Protease synthase and sporulation protein PAI 2, from Corynebacterium, poses a mixed chemical problem. Its site combines proline-rich loops, exposed backbone and charged helices, so a binder must satisfy polar groups while covering nonpolar patches.

Target: MYVTNAYRMDRKDALMLADQVGMGQFITTNDHAGIEATLLPFVLKREGDRVVVETHFSRVNTQWEDEDVLIVVQGPTTYISGVDLPPEPADARVPRVPSVDYLTVHMKGRMRHRQGDVAFSTAHLDELVEKFDDQWRVETHSDPRLVEDILPALVAVEIEVEEVVGKWKLHQGLAPDEIEYTIAKLRDRGTPDALAVADEMETRALPWARARAERDRQTAQLPVPKPSRPRPPRVYKYEREGRA

Starting nanobody: QVQLVESGGGSVQAGGSLRLSCAASGYILSLENIGWFRQAPGKEREGVAALSIQLDSAYYADSVKGRFTVSLDNAKNTVYLQMNSLKPEDTALYYCAATDIETSYLFTSSYYDYWGQGTQVTVSA

Modelled complex:
Amino acid sequence: MYVTNAYRMDRKDALMLADQVGMGQFITTNDHAGIEATLLPFVLKREGDRVVVETHFSRVNTQWEDEDVLIVVQGPTTYISGVDLPPEPADARVPRVPSVDYLTVHMKGRMRHRQGDVAFSTAHLDELVEKFDDQWRVETHSDPRLVEDILPALVAVEIEVEEVVGKWKLHQGLAPDEIEYTIAKLRDRGTPDALAVADEMETRALPWARARAERDRQTAQLPVPKPSRPRPPRVYKYEREGRA
Amino acid sequence: QVQLVESGGGSVQAGGSLRLSCAASGYILSLENIGWFRQAPGKEREGVAALSIQLDSAYYADSVKGRFTVSLDNAKNTVYLQMNSLKPEDTALYYCAATDIETSYLFTSSYYDYWGQGTQVTVSA
Repeated sequence: MYVTNAYRMDRKDALMLADQVGMGQFITTNDHAGIEATLLPFVLKREGDRVVVETHFSRVNTQWEDEDVLIVVQGPTTYISGVDLPPEPADARVPRVPSVDYLTVHMKGRMRHRQGDVAFSTAHLDELVEKFDDQWRVETHSDPRLVEDILPALVAVEIEVEEVVGKWKLHQGLAPDEIEYTIAKLRDRGTPDALAVADEMETRALPWARARAERDRQTAQLPVPKPSRPRPPRVYKYEREGRA
Repeated sequence: QVQLVESGGGSVQAGGSLRLSCAASGYILSLENIGWFRQAPGKEREGVAALSIQLDSAYYADSVKGRFTVSLDNAKNTVYLQMNSLKPEDTALYYCAATDIETSYLFTSSYYDYWGQGTQVTVSA
């Protein structure tokens, strides 16, 4: 995935989003099957800088034999109609056209299977259920055969994540009042996807655009800024605490 | 990381022409916009021309429309500003700037994070 600095999530934020979604497309390749993809739930584990993703395949899905994996985690996503955008102001130069706003995370890594490791596979299945369900549990003491019946049909895997790329595209290039206009349009549409993106625009794009507008007022009296790399202070609700 | 270097400034008489160059050290197709700004002594900085790289479209301030032309040479990683029919009021320090964010506000300097050092253009009456 190609992403410029303006659309790049920081690594911590991207991993938090990936963990929160907790499911994605596991894409692998080999010489026989070519490119294969399976939607799977997963557990994300962090140990310092080391990131490990744990999931499982059906045993008959031979993807677990592959080594290179791309995990695509899709966050909030919605269509943006031209009528969801405010009319172009007189000083705008670029037409406003329909698009898609979204967040997404790509994780690339090396996959290792844990075929035959009963302790690992049992712990993995328990962690996966605990992540997604707060009401249902398989009591290991009341029916241990449920796990034993499942294990021959699956292969647990570990992915050591080598690369994380998060992208957020939320019309953050609009002025603050224009972002507010689009948020209101999406909330009036009221579909789950539109509401999810409106919330992301409000928490990410709007503070970011306000910070940019404030810098423009402060720098109007100064010479052209010297090259400054990267574009560092992003105004996230989380980043505000990390900025100090 | 993108570094921008302007060149091609100089002195010319009114009615003359100059061609400014903005050479990028990074991959220019990874950018959304390239803008040309100018600042005369004692005046505020103003945008004069811009290129939307992804739309392959050029935009101009009213004061320079029809006289200035912006173009891109992908092979040389360079944007040009051709300035024709120059006037004394075009005298300024000219800057090349770039951004990696999509915006319709091509002449707003706060949307540009990468700036060159500038090249002087002087137009005598």

All structures and binding outcomes here come from computation, and none has been measured. Numbering is sequential along each chain, not by an antibody scheme. Substitutions are made in the binder, each design building on and competing with the best so far, the incumbent.

## Design 1

Q: Is L55V, in CDR2, predicted to be a gain-of-affinity substitution?

A: No, predicted affinity falls. Leu55 only grazes target Val94, and the shorter valine yields no reliable pose. So faint a contact hardly explains the loss.

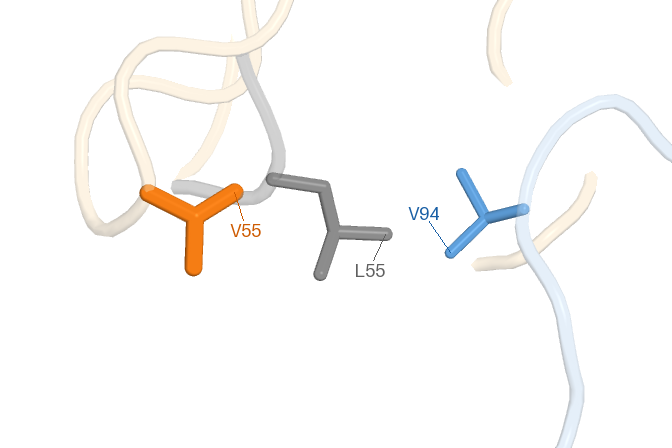
L55V near target Val94, with the old side chain gray, the new orange and target residues blue. Only one of the repeated predictions is pictured each time, with dashes for its possible hydrogen bonds; only those that persist from model to model count as bonds in the text.

## Design 2

Q: Is the CDR3 variant Y105W predicted to strengthen or weaken binding?

A: It is predicted to weaken it greatly. Tyr105 packs against target Pro89 and Glu178 and hydrogen-bonds to the glutamate. Tryptophan, which cannot be placed confidently, may be too bulky to preserve that bond.

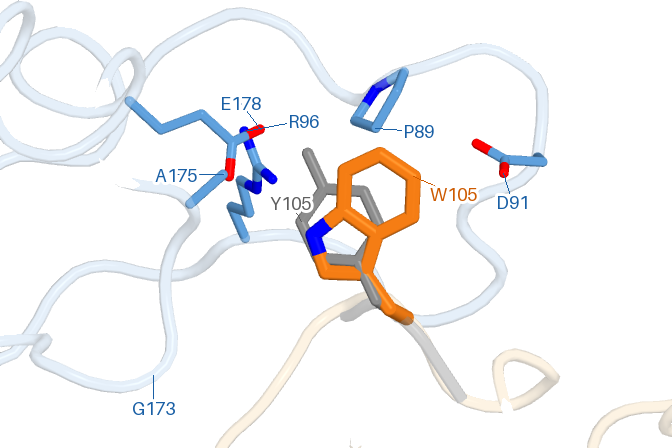
Y105W with target Pro89, Arg96 and Glu178.

## Design 3

Q: Is predicted binding lower or higher after T108Y, in CDR3?

A: Lower. Thr108 just brushes target Asp216, and the tyrosine variant has no dependable pose, leaving the cause unclear.

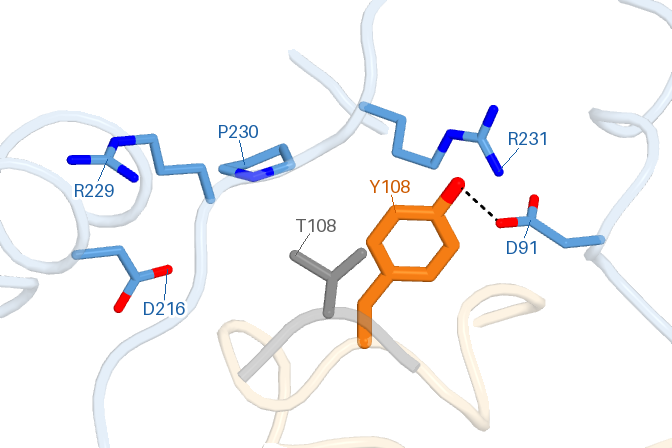
T108Y with target Asp91 and Asp216.

## Design 4

Q: Does D100Y, in CDR3, bring a predicted gain in affinity?

A: No, it brings a large loss. Asp100 hydrogen-bonds to the backbone of target Asn5 and Ala6 and forms a salt bridge with Arg231. No convincing pose emerges for tyrosine, whose neutral ring probably cannot replace a compact carboxylate.

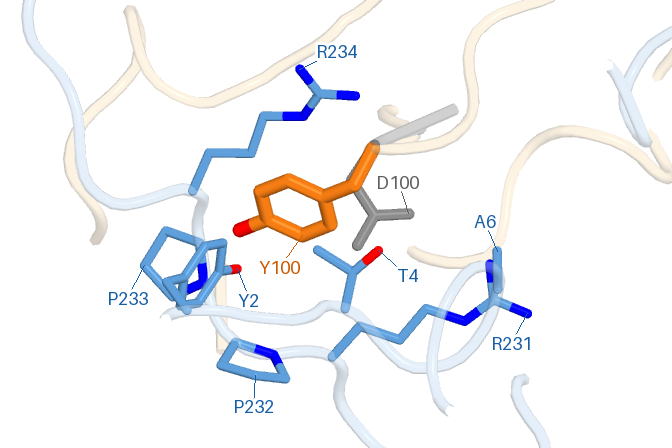
D100Y with target Thr4, Ala6 and Arg231.

## Design 5

Q: Are S30L, in CDR1, and D100N together predicted to strengthen or weaken binding?

A: To weaken it. Leucine lacks a hydroxyl for Ser30's hydrogen bond to target Tyr2, and asparagine lacks the charge for Asp100's salt bridge. The pose is uncertain, and either change could be responsible.

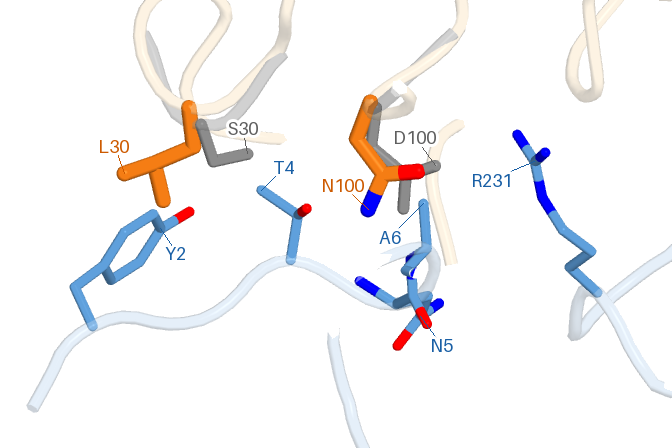
S30L and D100N overlaid on the earlier pose, with target Tyr2, Asn5 and Arg231.

## Design 6

Q: Is modelled binding lower or higher after D100T?

A: Lower, with no trustworthy pose. Threonine is small and polar but cannot form a salt bridge with target Arg231. Every replacement tried for Asp100 is neutral, suggesting that its charge matters.

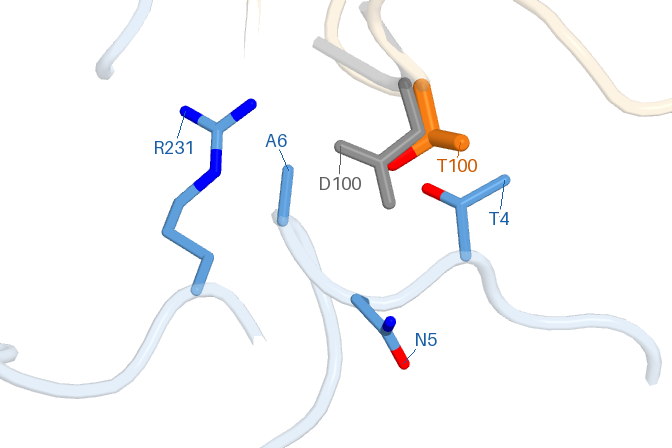
D100T overlaid on the earlier pose, with target Asn5, Ala6 and Arg231.

## Design 7

Q: Is L29G, in CDR1, with Y105H a gain-of-affinity pair in the model?

A: Yes, predicted affinity improves, and this design becomes the incumbent. His105 keeps tyrosine's contacts with target Pro89 and Glu178 and adds a hydrogen bond to Arg96, plausibly because imidazole can both donate and accept. Gly29 grazes target Tyr2, where leucine had no steady contact. Binder Tyr111 gains hydrogen bonds to target Arg212 and the Ala175 backbone, while binder Ile101 loses some packing. Neither substitution is tested alone, so the credit cannot be assigned.

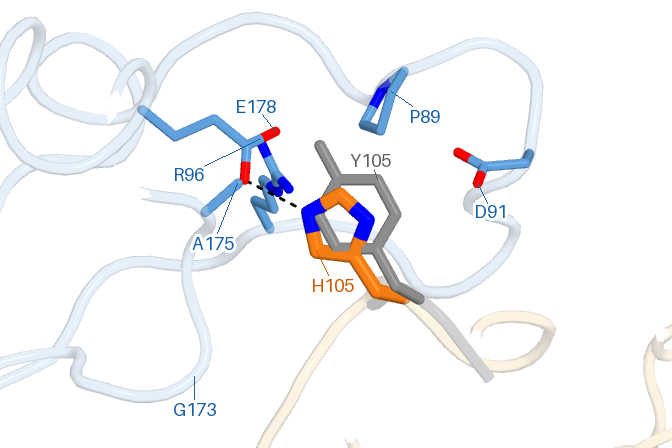
Y105H with target Pro89, Arg96 and Glu178.

## Design 8

Q: Are L106Y and S110I, both in CDR3, expected to strengthen or weaken binding?

A: To weaken it sharply. Leu106 rests on target Val94, and Ser110 on the helix residue Asp216. Both replacements are larger and might crowd these partners, but the model finds no firm pose to show it.

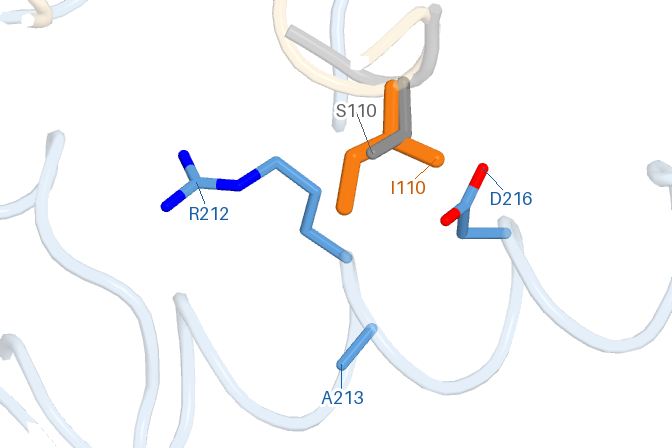
S110I overlaid on the earlier pose, with target Arg212 and Asp216.

## Design 9

Q: Is predicted binding lower or higher after S104G and S110A, in CDR3?

A: Much lower, and the pose shifts. Ser104 hydrogen-bonds to target Arg96 and the Val94 backbone, whereas glycine only skims nearby residues. Ala110 still packs on target Asp216, but binder Tyr111 loses its bond to Arg212. Losing Ser104's hydroxyl is a plausible cause, though it is not isolated.

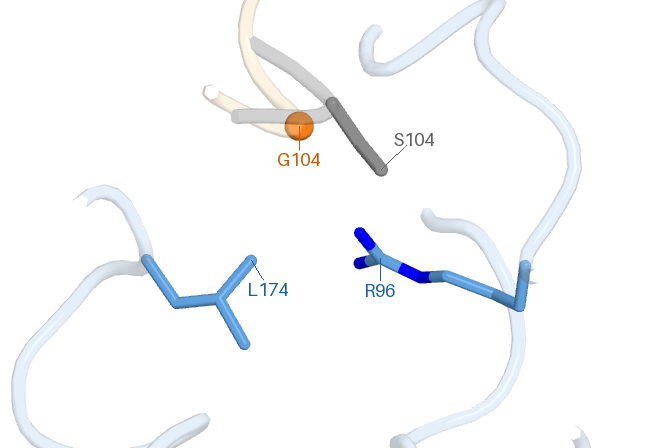
S104G with target Arg96 and Leu174, the old binder overlaid on the new pose.

## Design 10

Q: Do S110T and Y111K, in CDR3, bring a predicted gain in affinity?

A: No, it drops steeply, and no reliable pose remains. Ser110 contacts target Asp216, while Tyr111 packs against Gly173 and Arg212. Lysine removes the ring and may be repelled by the arginine, although threonine's branch could also contribute.

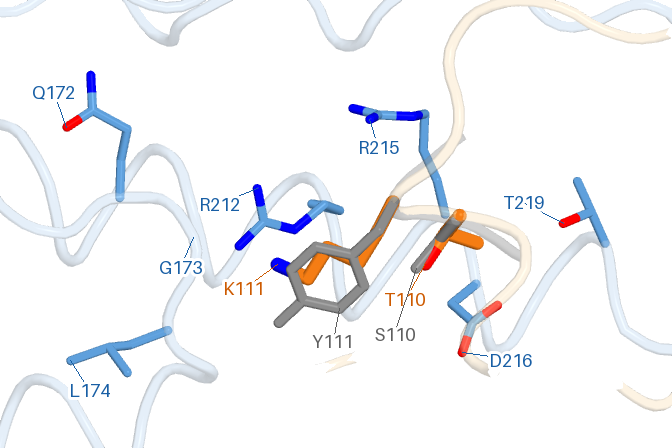
S110T and Y111K overlaid on the earlier pose, with target Gly173, Arg212 and Asp216.

## Design 11

Q: Is the T108K variant predicted to strengthen or weaken binding?

A: To weaken it. Threonine's light touch on target Asp216 disappears, and lysine finds no steady partner despite its complementary charge. Binder Ile101 regains packing on target Gln172 and Gly173, but framework Tyr95 loses target Val224.

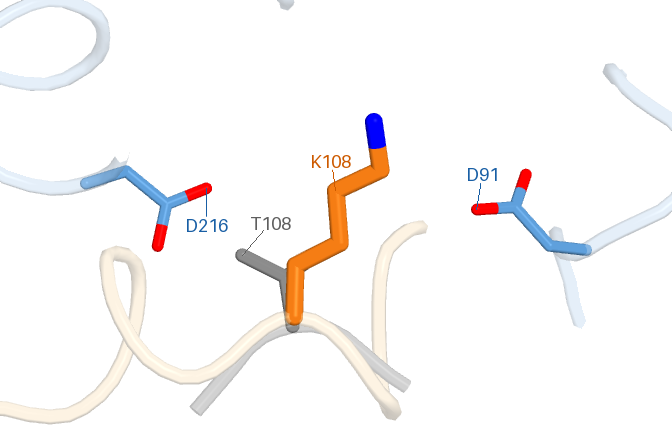
T108K with target Asp91 and Asp216.

## Design 12

Q: Is computed binding lower or higher after S52T, in CDR2, together with T108K?

A: Higher, making this the incumbent. Ser52 has no steady contact, but Thr52 packs on target Val94, presumably through its added methyl. Lys108, like threonine, only brushes target Asp216, and binder Ile101 again regains its packing. Since T108K alone fares worse, S52T makes the difference, at least alongside lysine.

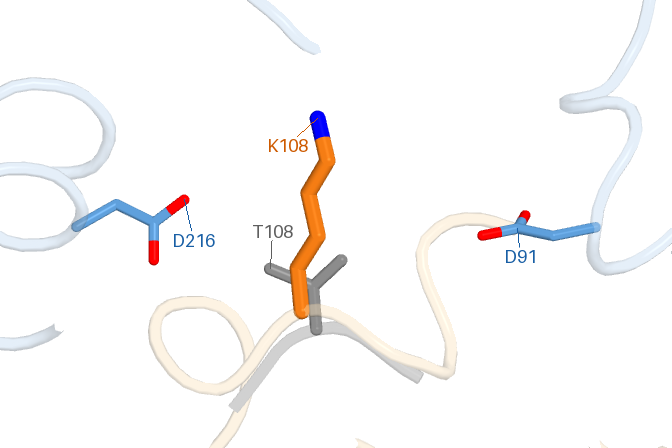
T108K beside target Asp91 and Asp216.

## Design 13

Q: Is S104T with K108R predicted to be a gain-of-affinity pair?

A: No, predicted affinity falls heavily, and the pose is unresolved. Ser104 packs against target Pro89 and Val94 while hydrogen-bonding there to Arg96 and the Val94 backbone, so an extra methyl may not fit. Lys108 scarcely meets the target, but arginine's effect cannot be separated.

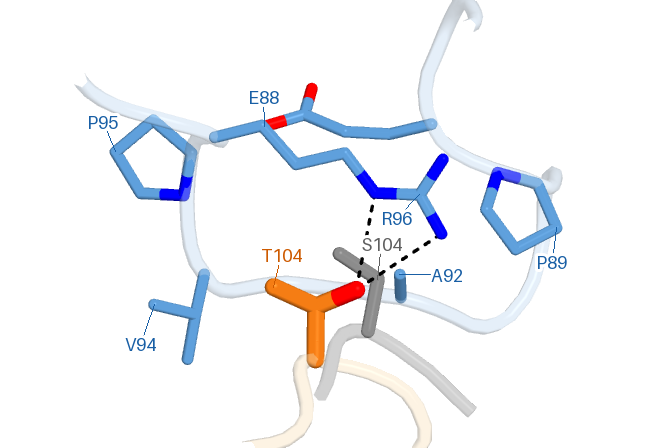
S104T with target Pro89, Val94 and Arg96.

## Design 14

Q: Are L106F and Y114R, in CDR3, predicted to strengthen or weaken binding?

A: To weaken it greatly. Leu106 lies against target Ala92 and Val94, and Tyr114 lightly touches Asn5. As in the earlier design with a ring at 106, no credible pose results, although each includes another substitution.

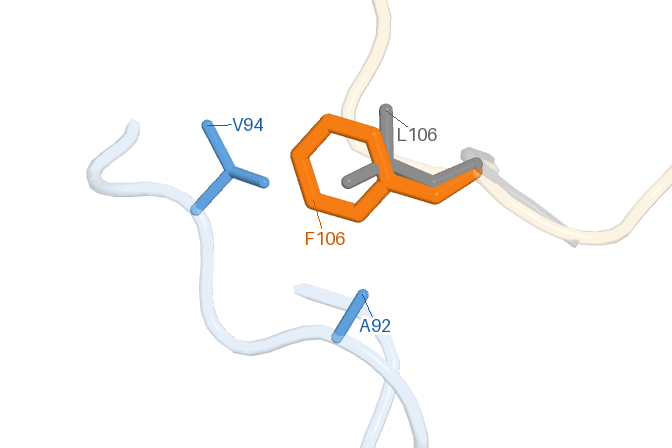
L106F overlaid on the earlier pose, with target Ala92 and Val94.

## Design 15

Q: Is expected binding lower or higher after S30F and Y111T?

A: Far lower, without a settled pose. Ser30 now only grazes target Tyr2 and Thr4. Tyr111 covers target Gly173 and Arg212 and bonds to the Ala175 backbone, a reach threonine probably lacks. Phenylalanine's bulk may also matter.

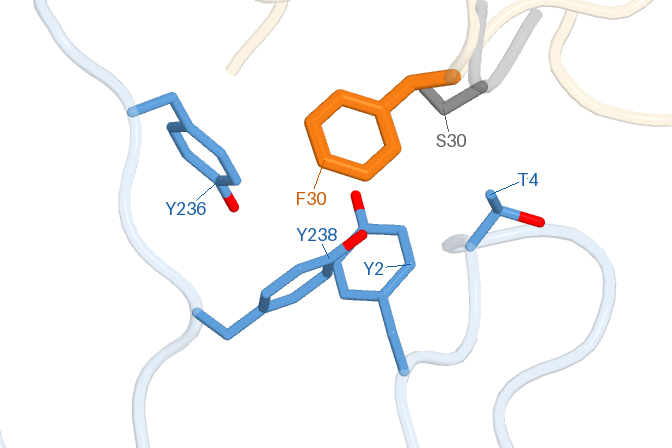
S30F overlaid on the earlier pose, with target Tyr2 and Thr4.

## Design 16

Q: Is Y111F predicted to be a gain-of-affinity substitution?

A: Yes, predicted affinity improves, and this design takes over. Phe111 gives up tyrosine's bond to the target Ala175 backbone and its packing on Arg212, but keeps Gly173 and adds Leu174. The ring therefore seems to matter more than the hydroxyl. Nearby, binder Ser109 replaces Ser110 in hydrogen-bonding to target Asp216, and the Ser110 backbone bonds to Arg212, while binder Ile101 loses some packing.

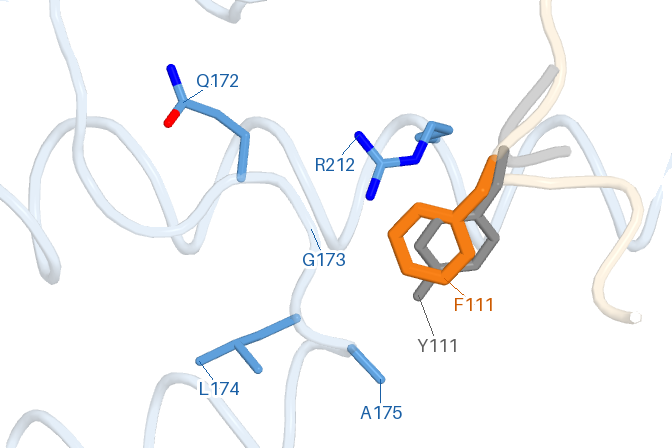
Y111F with target Gly173, Leu174, Ala175 and Arg212.

## What the predictions favor

The best design carries L29G, S52T, Y105H, T108K and Y111F. It is predicted to bind far better than the start, with moderate confidence in its interface.

Final nanobody: QVQLVESGGGSVQAGGSLRLSCAASGYIGSLENIGWFRQAPGKEREGVAALTIQLDSAYYADSVKGRFTVSLDNAKNTVYLQMNSLKPEDTALYYCAATDIETSHLFKSSFYDYWGQGTQVTVSA

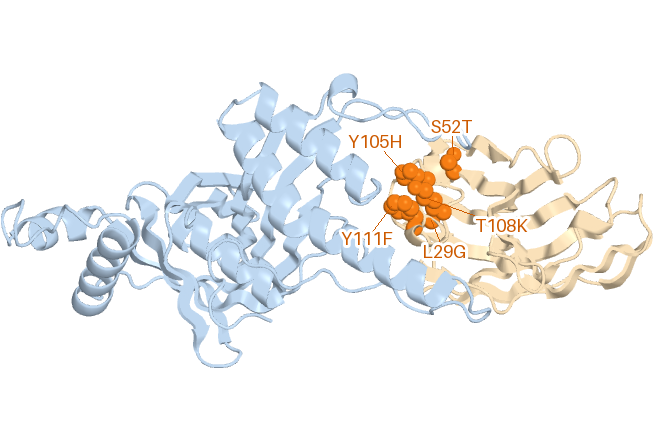
The final complex, with the target pale blue, the binder pale orange and changed side chains as orange spheres.

CDR3 carries most of the interface. The predictions favor a carboxylate at binder position 100, bonding to the backbone of target Asn5 and Ala6 and pairing with an arginine, Arg229 in the final model. They favor a small hydroxyl side chain at 104 for the target Val94 backbone, a compact polar ring at 105 between target Arg96 and Glu178, and a nonpolar ring at 111 over target Gly173 and Leu174.

Binder Leu106 supplies aliphatic packing on target Ala92 and Val94, and serines at 109 and 110 meet target Asp216. Threonine is favored at 52, although its Val94 contact is not evident in the final model.

The clearest changes to avoid are neutralizing Asp100 and placing tryptophan at 105. With less certainty, because the evidence comes from paired substitutions, the predictions also disfavor replacing Ser104 or Ser110, adding bulk at 30 or 106, and removing the ring at 111.